Designing a minibinder against an OsmC family protein

The target, an OsmC family protein from an unclassified Microbacterium, offers a site where the edge of a β-strand runs beside helices. A strand edge presents backbone groups that need precisely placed hydrogen-bond partners. This one also carries several acidic side chains, while the neighbouring helical surface is largely hydrophobic. A binder has to accommodate all of this chemistry at once.

Target sequence: MATEIQAGKHRFLVDEPSGLAGDDAAASPVEYALGALVSCQVVVFRLYAQALGLTIDEIEITAEGDLDVRKLFGIDESGRAGFHDVRLKVDISGPNSAAEYENLRQVVDAHCPVLDLFSNAVPTASALV

Starting binder, 75 residues: QRFIVMAKQDLAGDRESFFAYFSTEELRWLYERMREFLERNRGNPGNSAARIELVERMLEKIEEELRRREEEEDQ

Folding the sequences together gives this model.
């Protein structure tokens, strides 16, 4: 069954594949997490390209993540439930050199807030109310 | 299991400043924050030199956008 999310005035659906008791009617929670990552990356690339005087004609960012579903079900208690590996592939076309785009990528990595969420633990609390 | 997600954006011919997406009030707020940062940190040695230069260039882009808006108001 799909879950409806309200984020401010915006609403969107999240689902699961049938193998996780969903209807495959929308992207899964972990796919939305990767979606937040790639979309934030595009924004930060655009900002710092302008700051560095670089031109981007087209940008494509792919995020891949590996997750062990056995840990989700508690079958293997030694690891983590979330992604144990996430990889970004950045494909930029434009008139600048490969070295300039590599420098841009490094600057973006240092400033991207969603990449920071994947790279660093965030103090988190939960409670029943 | 492996999950793959992709974002793609065509920016060819895009001459619009990143800061064009901000309200004039937001731009003025950012301008003041960046100006304050530069005042605190100009002349500091080491790694801040590269960061200072990036902030200075962002500030220039904000000023350009504010000027563009003023010129449009005069027409």
């Amino acid at each position: 069954m799909a879950t409806e999310i309200q984020a401010g005035k915006h609403r969107f659906l999240v689902d699961e594949p049938s193998g996780l008791a969903g209807d495959d009617a929308a992207a899964s929670p972990v796919e939305y997490a990767l979606g937040a990552l790639v979309s934030c990356q595009v924004v930060v690339f655009r900002l710092y390209a302008q700051a560095l005087g670089l031109t981007i004609d087209e940008i494509e960012i792919t995020a891949e993540g590996d997750l062990d579903v056995r840990k989700l079900f508690g079958i293997d208690e030694s690891g983590r439930a979330g992604f144990h590996d996430v990889r970004l592939k950045v494909d930029i076309s434009g008139p600048n050199s490969a070295a300039e785009y590599e420098n841009l990528r490094q600057v973006v990595d240092a400033h991207c807030p969603v990449l920071d969420l994947f790279s660093n633990a965030v103090p988190t609390a939960s409670a029943l109310v | 299991q492996r999950f793959i997600v992709m974002a793609k954006q065509d920016l060819a011919g895009d001459r619009e400043s990143f800061f064009a997406y901000f309200s004039t009030e937001e731009l003025r707020w950012l301008y003041e924050r960046m100006r304050e940062f530069l005042e605190r940190n100009r002349g500091n040695p080491g790694n801040s030199a590269a960061r200072i230069e990036l902030v200075e260039r962002m500030l220039e882009k904000i000023e350009e956008e504010l000027r563009r808006r003023e010129e449009e108001e005069d027409q």

The structures described here are computed, and each reported effect comes from a prediction of the interface rather than a measurement.

In the starting design, the binder's first strand pairs with the target's edge, with backbone hydrogen bonds running from target L67 to D57. Binder F3, V5, A7 and Q9 face the target's helical surface, while R2, I4, M6 and K8 lie over its acidic strand residues. The following binder loop passes target R46 and L47, and the binder's second helix meets target Y48, A51 and L52. Each variant is compared with the parent sequence, the best design up to that point, and mutations always refer to the binder.

Variant 1. Under Q1M and R2S, predicted binding to the target is essentially unaffected. Binder position 1 holds target L67 through its backbone, which methionine does as well as glutamine. At position 2, a salt bridge to target D66 becomes a serine hydrogen bond, and a positive charge is no longer close to target R87. Losing an attraction and a repulsion together may roughly balance. The parent sequence stays.

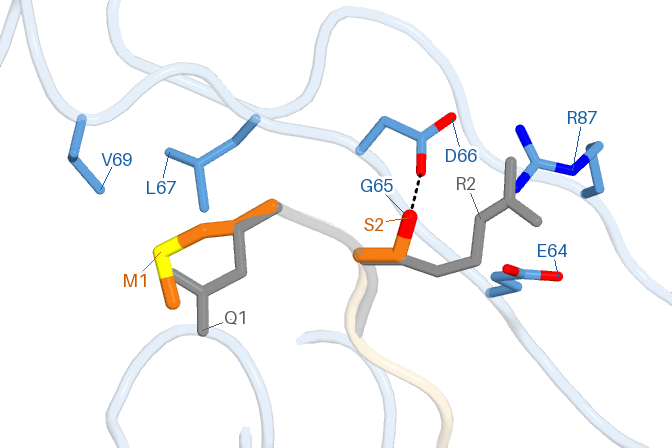
Q1M and R2S near target D66, L67 and R87, with old side chains in gray, new ones in orange and target residues in blue. The close-ups each come from a single predicted structure, whose polar contacts are dashed; the description keeps to bonds found in a majority of the models.

Variant 2. In the L11F variant, predicted recognition of the target is improved over the parent sequence. Leucine, in the loop just past the binder's strand, touches target I56. Phenylalanine reaches V42, R46, D57 and I59 as well, keeping the backbone hydrogen bond to D57. The larger ring probably fills a space between the target's helix and strand that leucine leaves open. Nearby, binder R15 gains a salt bridge to target D57 and a hydrogen bond to the I56 backbone, although binder Y21 loses its packing against target R46. L11F is carried forward.

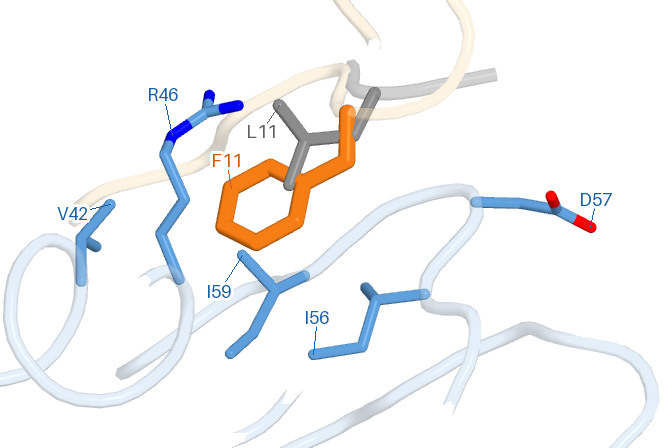
L11F among target V42, R46, I56, D57 and I59.

Variant 3. Carrying Q9E and A12Q, the binder is expected to attach less firmly. Both positions keep their contacts, 9 with target V42 and I59 and 12 with target D57, but binder R15 loses its links to target I56 and D57. Glutamate may be uncomfortable beside hydrophobic V42, or the longer residue at 12 may disturb the loop; this pair cannot tell us which. Neither is kept.

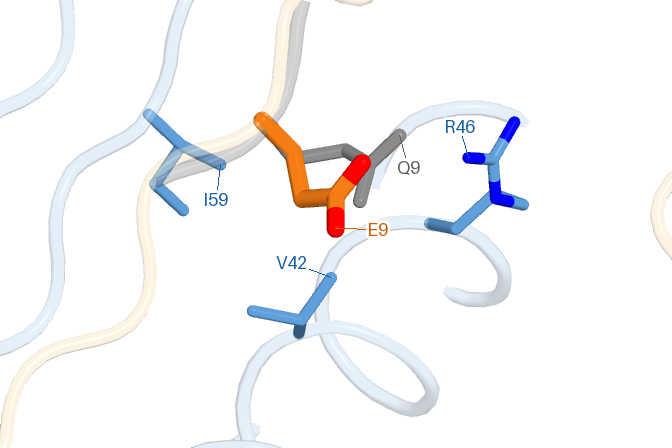
Q9E beside target V42, R46 and I59.

Variant 4. The sequence containing A7P is predicted to bind far more loosely, and the model cannot place it reliably on the target. Binder A7 sits within the paired strand, touching target V38 and hydrogen bonding to the backbone of I61. Proline has no amide hydrogen to donate and its ring fits poorly into a β-strand, so it probably breaks the pairing. The mutation is dropped.

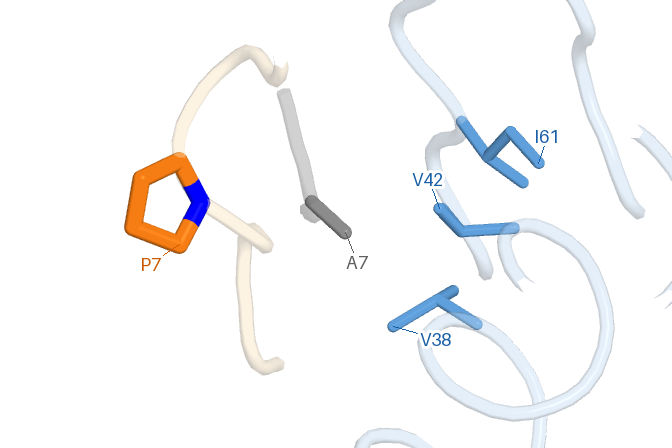
A7P laid onto the earlier design's pose, with target V38, V42 and I61.

Variant 5. A7L with F18N leaves the modelled hold on the target far looser, again without a trustworthy bound structure. Leucine may be too long for the space alanine occupies beside target V38. Meanwhile, binder F18 lies against target V43, R46 and L47, a greasy surface that small, polar asparagine would cover poorly. Either change could be responsible, and the parent sequence stays.

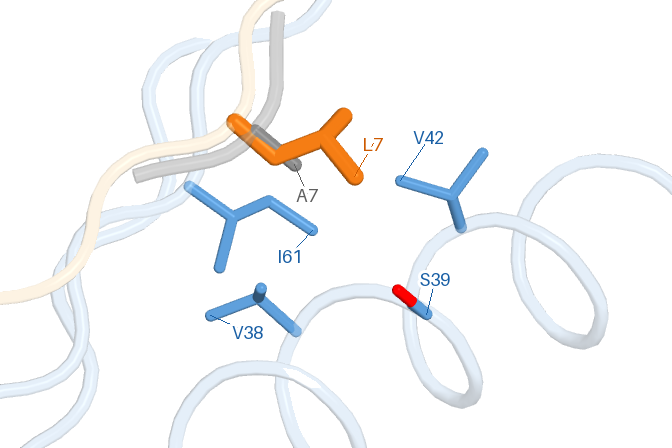
A7L with target V38, S39, V42 and I61.

Variant 6. Under I4L and A12M, predicted binding is worse. Leucine at binder position 4 adds target T62 to the existing contact with E64, and methionine at 12 meets target D57 just as alanine does. These contacts do not explain the decline, though they show that touching more of the target is no guarantee of improvement. Both mutations are discarded.

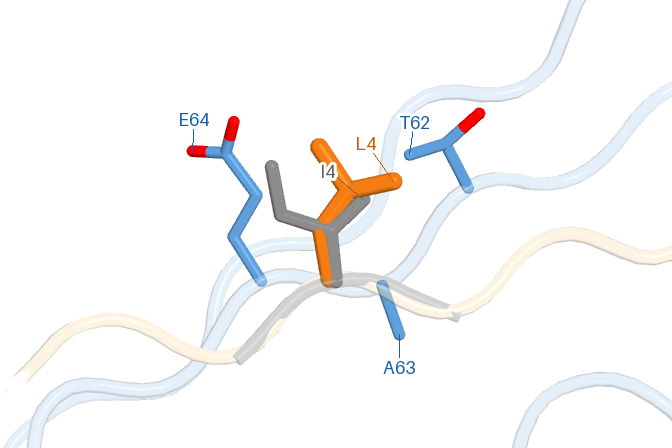
I4L over target T62, A63 and E64.

Variant 7. In the variant with R2H and I4Q, computed recognition of the target is about equal to that of the parent sequence. Histidine rests against target E64 and hydrogen bonds to D66 in place of arginine's salt bridge, while glutamine lies across target T62 and E64. This face of the target's strand is polar, which may be why it accepts these polar replacements. The parent sequence is unchanged.

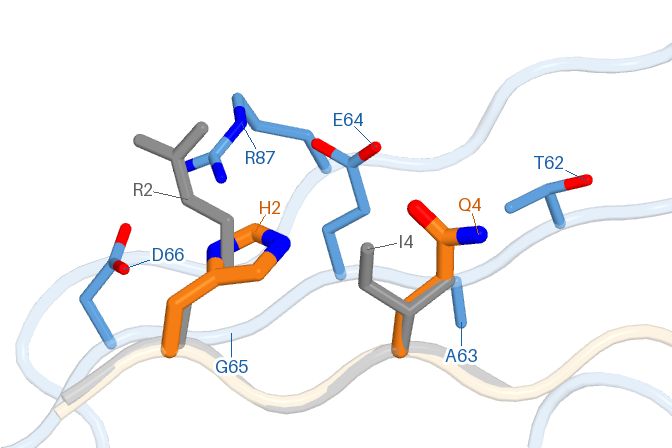
R2H and I4Q near target T62, E64, D66 and R87.

Variant 8. Carrying I4Y and R15K, the binder is predicted to attach less firmly. Tyrosine covers target T62 and E64, as leucine and glutamine do. Lysine keeps the positive charge at binder position 15 but makes no lasting contact, giving up both the salt bridge to target D57 and the hydrogen bond to the I56 backbone. Arginine's broad guanidinium group may be needed to serve both partners, though a cost from tyrosine cannot be excluded. Neither is retained.

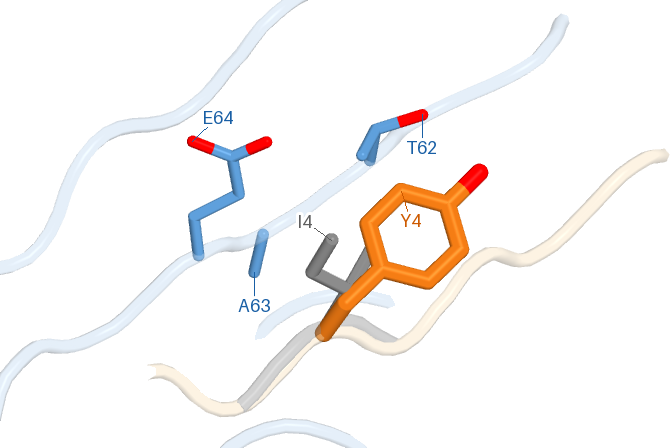
I4Y over target T62, A63 and E64.

Variant 9. The sequence containing A7V and M58I is modelled to bind more tightly. Valine keeps the backbone pairing with target I61 and extends the side-chain contact from V38 to V42 and I61. Compact and β-branched, it suits a strand and could fill this space without the crowding that leucine might cause. In the binder's second helix, isoleucine keeps target Y48 but gives up L47 and A51, while binder L54 newly reaches target V107. Valine offers the readier explanation, but its effect is not isolated. Both mutations join L11F in the parent sequence.

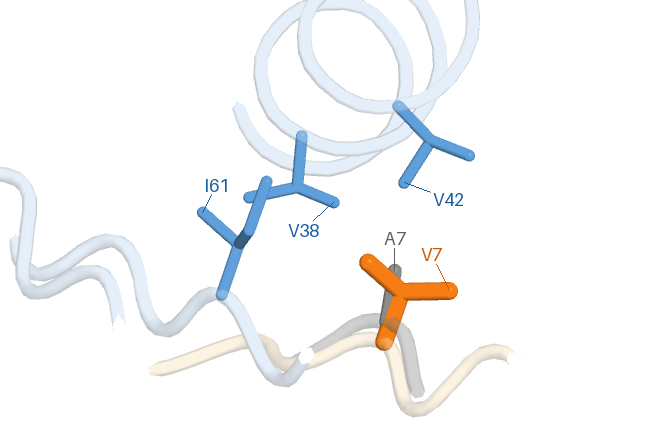
A7V against target V38, V42 and I61.

Variant 10. M6R leaves the predicted hold on the target about as it was. Methionine lies over target E60 and T62; arginine forms a salt bridge with E60 and loses T62. An exposed ion pair competes with water, so it may return little more than the contact it replaces. The parent sequence keeps M6.

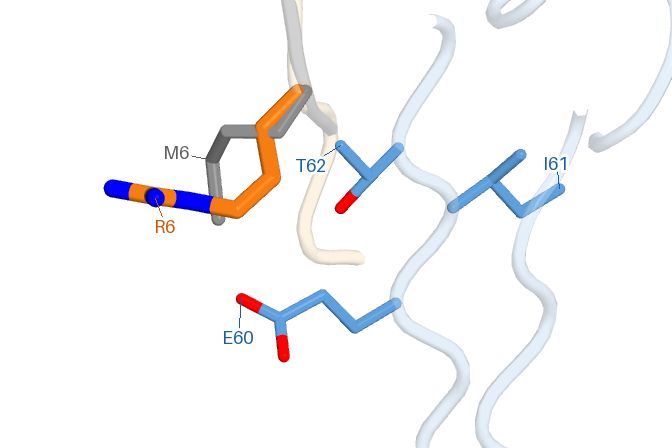
M6R beside target E60, I61 and T62.

Variant 11. Under R57V, computed binding is worse. From the binder's second helix, arginine both touches target A51 and hydrogen bonds to its backbone. Valine keeps only the nonpolar contact, and binder L54 loses target V107. The missing hydrogen bond is a plausible cause, and valine's poor fit to helical geometry may contribute. Binder R57 stays.

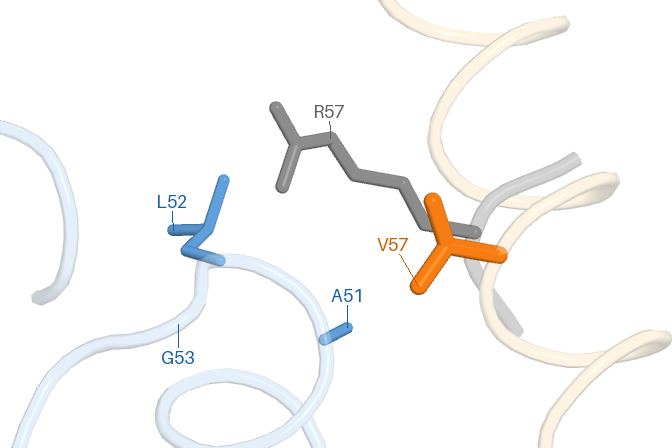
R57V near target A51, L52 and G53.

Variant 12. In the variant with A12G and D14S, predicted recognition is poorer than in the parent sequence. Glycine preserves the backbone hydrogen bond to target D57 but has no side chain to rest against it. At binder position 14, the hydrogen bond with target R46 disappears, along with a negative charge near that arginine. A more flexible, less well anchored loop would fit the result, though the two effects cannot be separated. The pair is dropped.

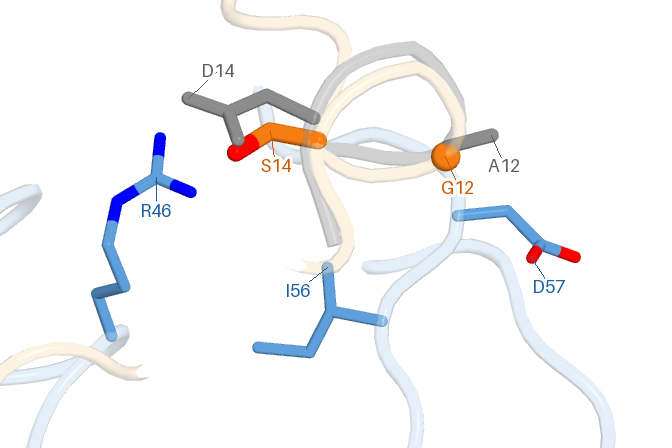
A12G and D14S near target R46, I56 and D57.

Variant 13. Carrying M6R and A50Q, the binder is expected to attach with about equal firmness. Binder R6 again pairs with target E60, this time also hydrogen bonding to T62. Binder position 50 makes no persistent contact as either alanine or glutamine, and since M6R alone is also neutral, A50Q appears to matter little. Neither is adopted here.

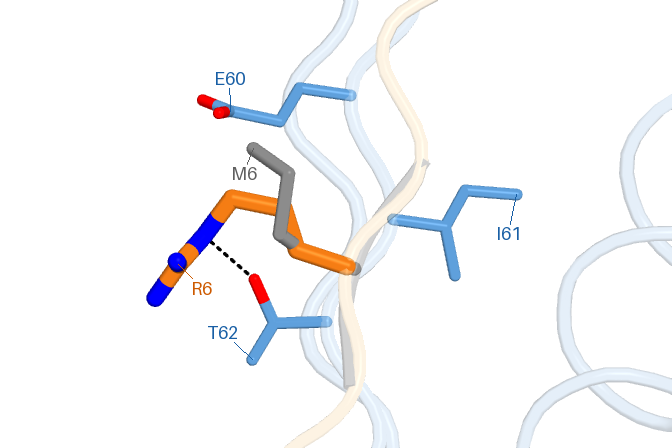
M6R with target E60, I61 and T62.

Variant 14. The sequence containing V5L and K8V is predicted to bind far more loosely. Binder V5 faces target E31 and L34, and leucine reaches G35 as well while keeping the backbone bond to A63. Valine at 8 touches target E58 and E60 but cannot form lysine's salt bridge with E58. Crowding against the target's helix, the lost charge or both may account for the large decline. The parent sequence stays.

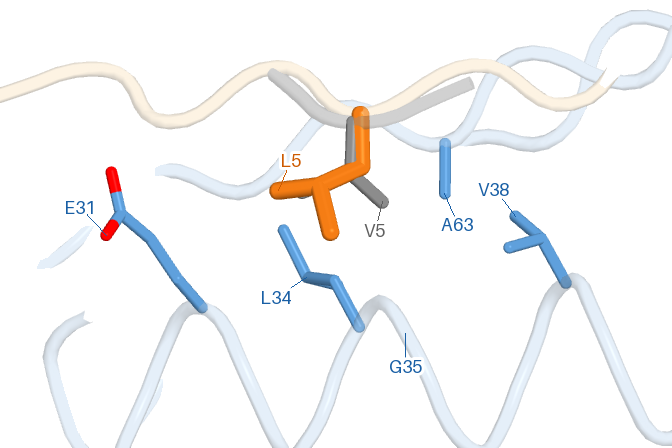
V5L among target E31, L34, G35, V38 and A63.

Variant 15. V5I with R15A leaves the modelled hold on the target far looser. Isoleucine makes the same contacts as valine, with target E31, L34 and A63, whereas alanine gives up arginine's bonds to target I56 and D57. That loss echoes variant 8. However, both variants that enlarge binder V5 fare very poorly, so limited room there is also a reasonable suspect. Both mutations are discarded.

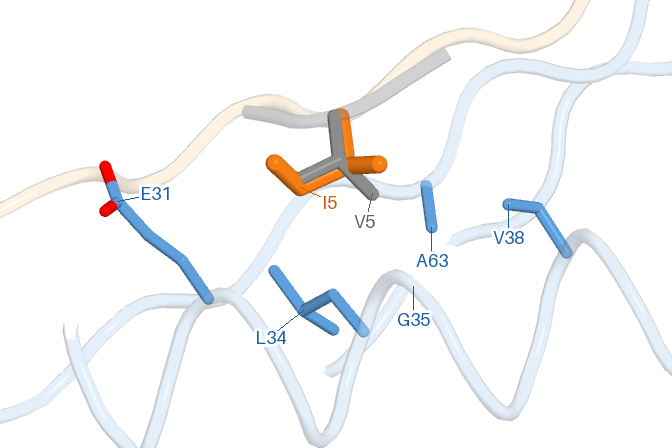
V5I among target E31, L34, G35, V38 and A63.

Variant 16. Under M6R and Y21R, predicted binding is better. Binder R6 forms its familiar salt bridge with target E60, while binder position 21 has no stable target contact before or after. Because M6R alone is neutral, the gain seems to require Y21R, by itself or in combination, but the contacts do not show why. Both mutations are kept.

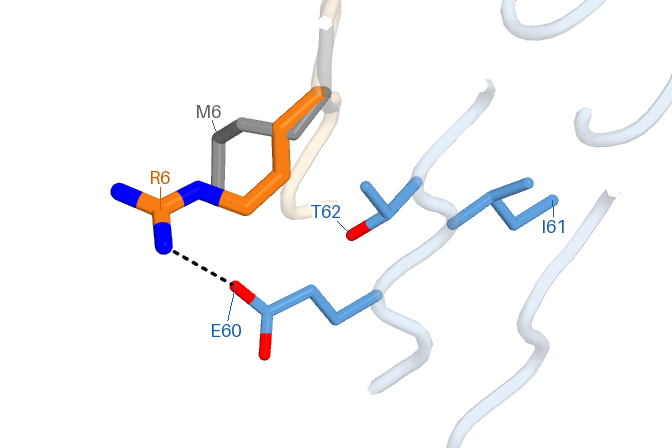
M6R alongside target E60, I61 and T62.

Variant 16 is the best design overall, carrying M6R, A7V, L11F, Y21R and M58I. Its interface is modelled with confidence, and it is predicted to bind far better than the starting design.

Final binder: QRFIVRVKQDFAGDRESFFARFSTEELRWLYERMREFLERNRGNPGNSAARIELVERILEKIEEELRRREEEEDQ

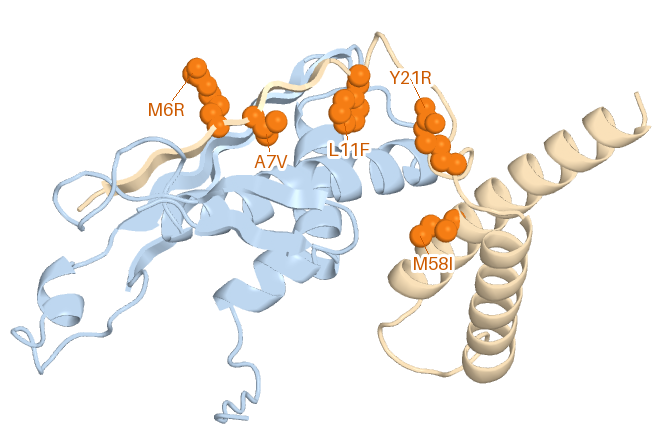
The whole final complex, with the target in pale blue, the binder in pale orange and side chains that differ from the start as orange spheres.

For this target, the predictions favor an unbroken binder strand paired with the edge from D57 to L67, with hydrophobic side chains sized to the neighbouring helical surface. That means compact valines at binder positions 5 and 7 and phenylalanine at 11, between target V42, R46, I56 and I59; the last is the only gain shown by a mutation on its own. Binder F3, never varied, covers target V30, E31 and F83. Across the acidic face, positions 2, 4 and 6 accept polar residues, and an added salt bridge alone brings no predicted benefit.

Beyond the strand, the predictions favor keeping binder A12 and R15 at target D57, D14 at target R46, and F18 against target V43 and L47, although the evidence comes from paired mutations. The binder's second helix does best with R57 bonded to the backbone of target A51, beside hydrophobic L54 and I58 at target Y48. Arginine at 21 is favored for reasons that remain unclear. The clearest things to avoid are proline at 7 and valine at 57, while enlarging V5, placing leucine at 7 or putting an acid at 9 all call for caution.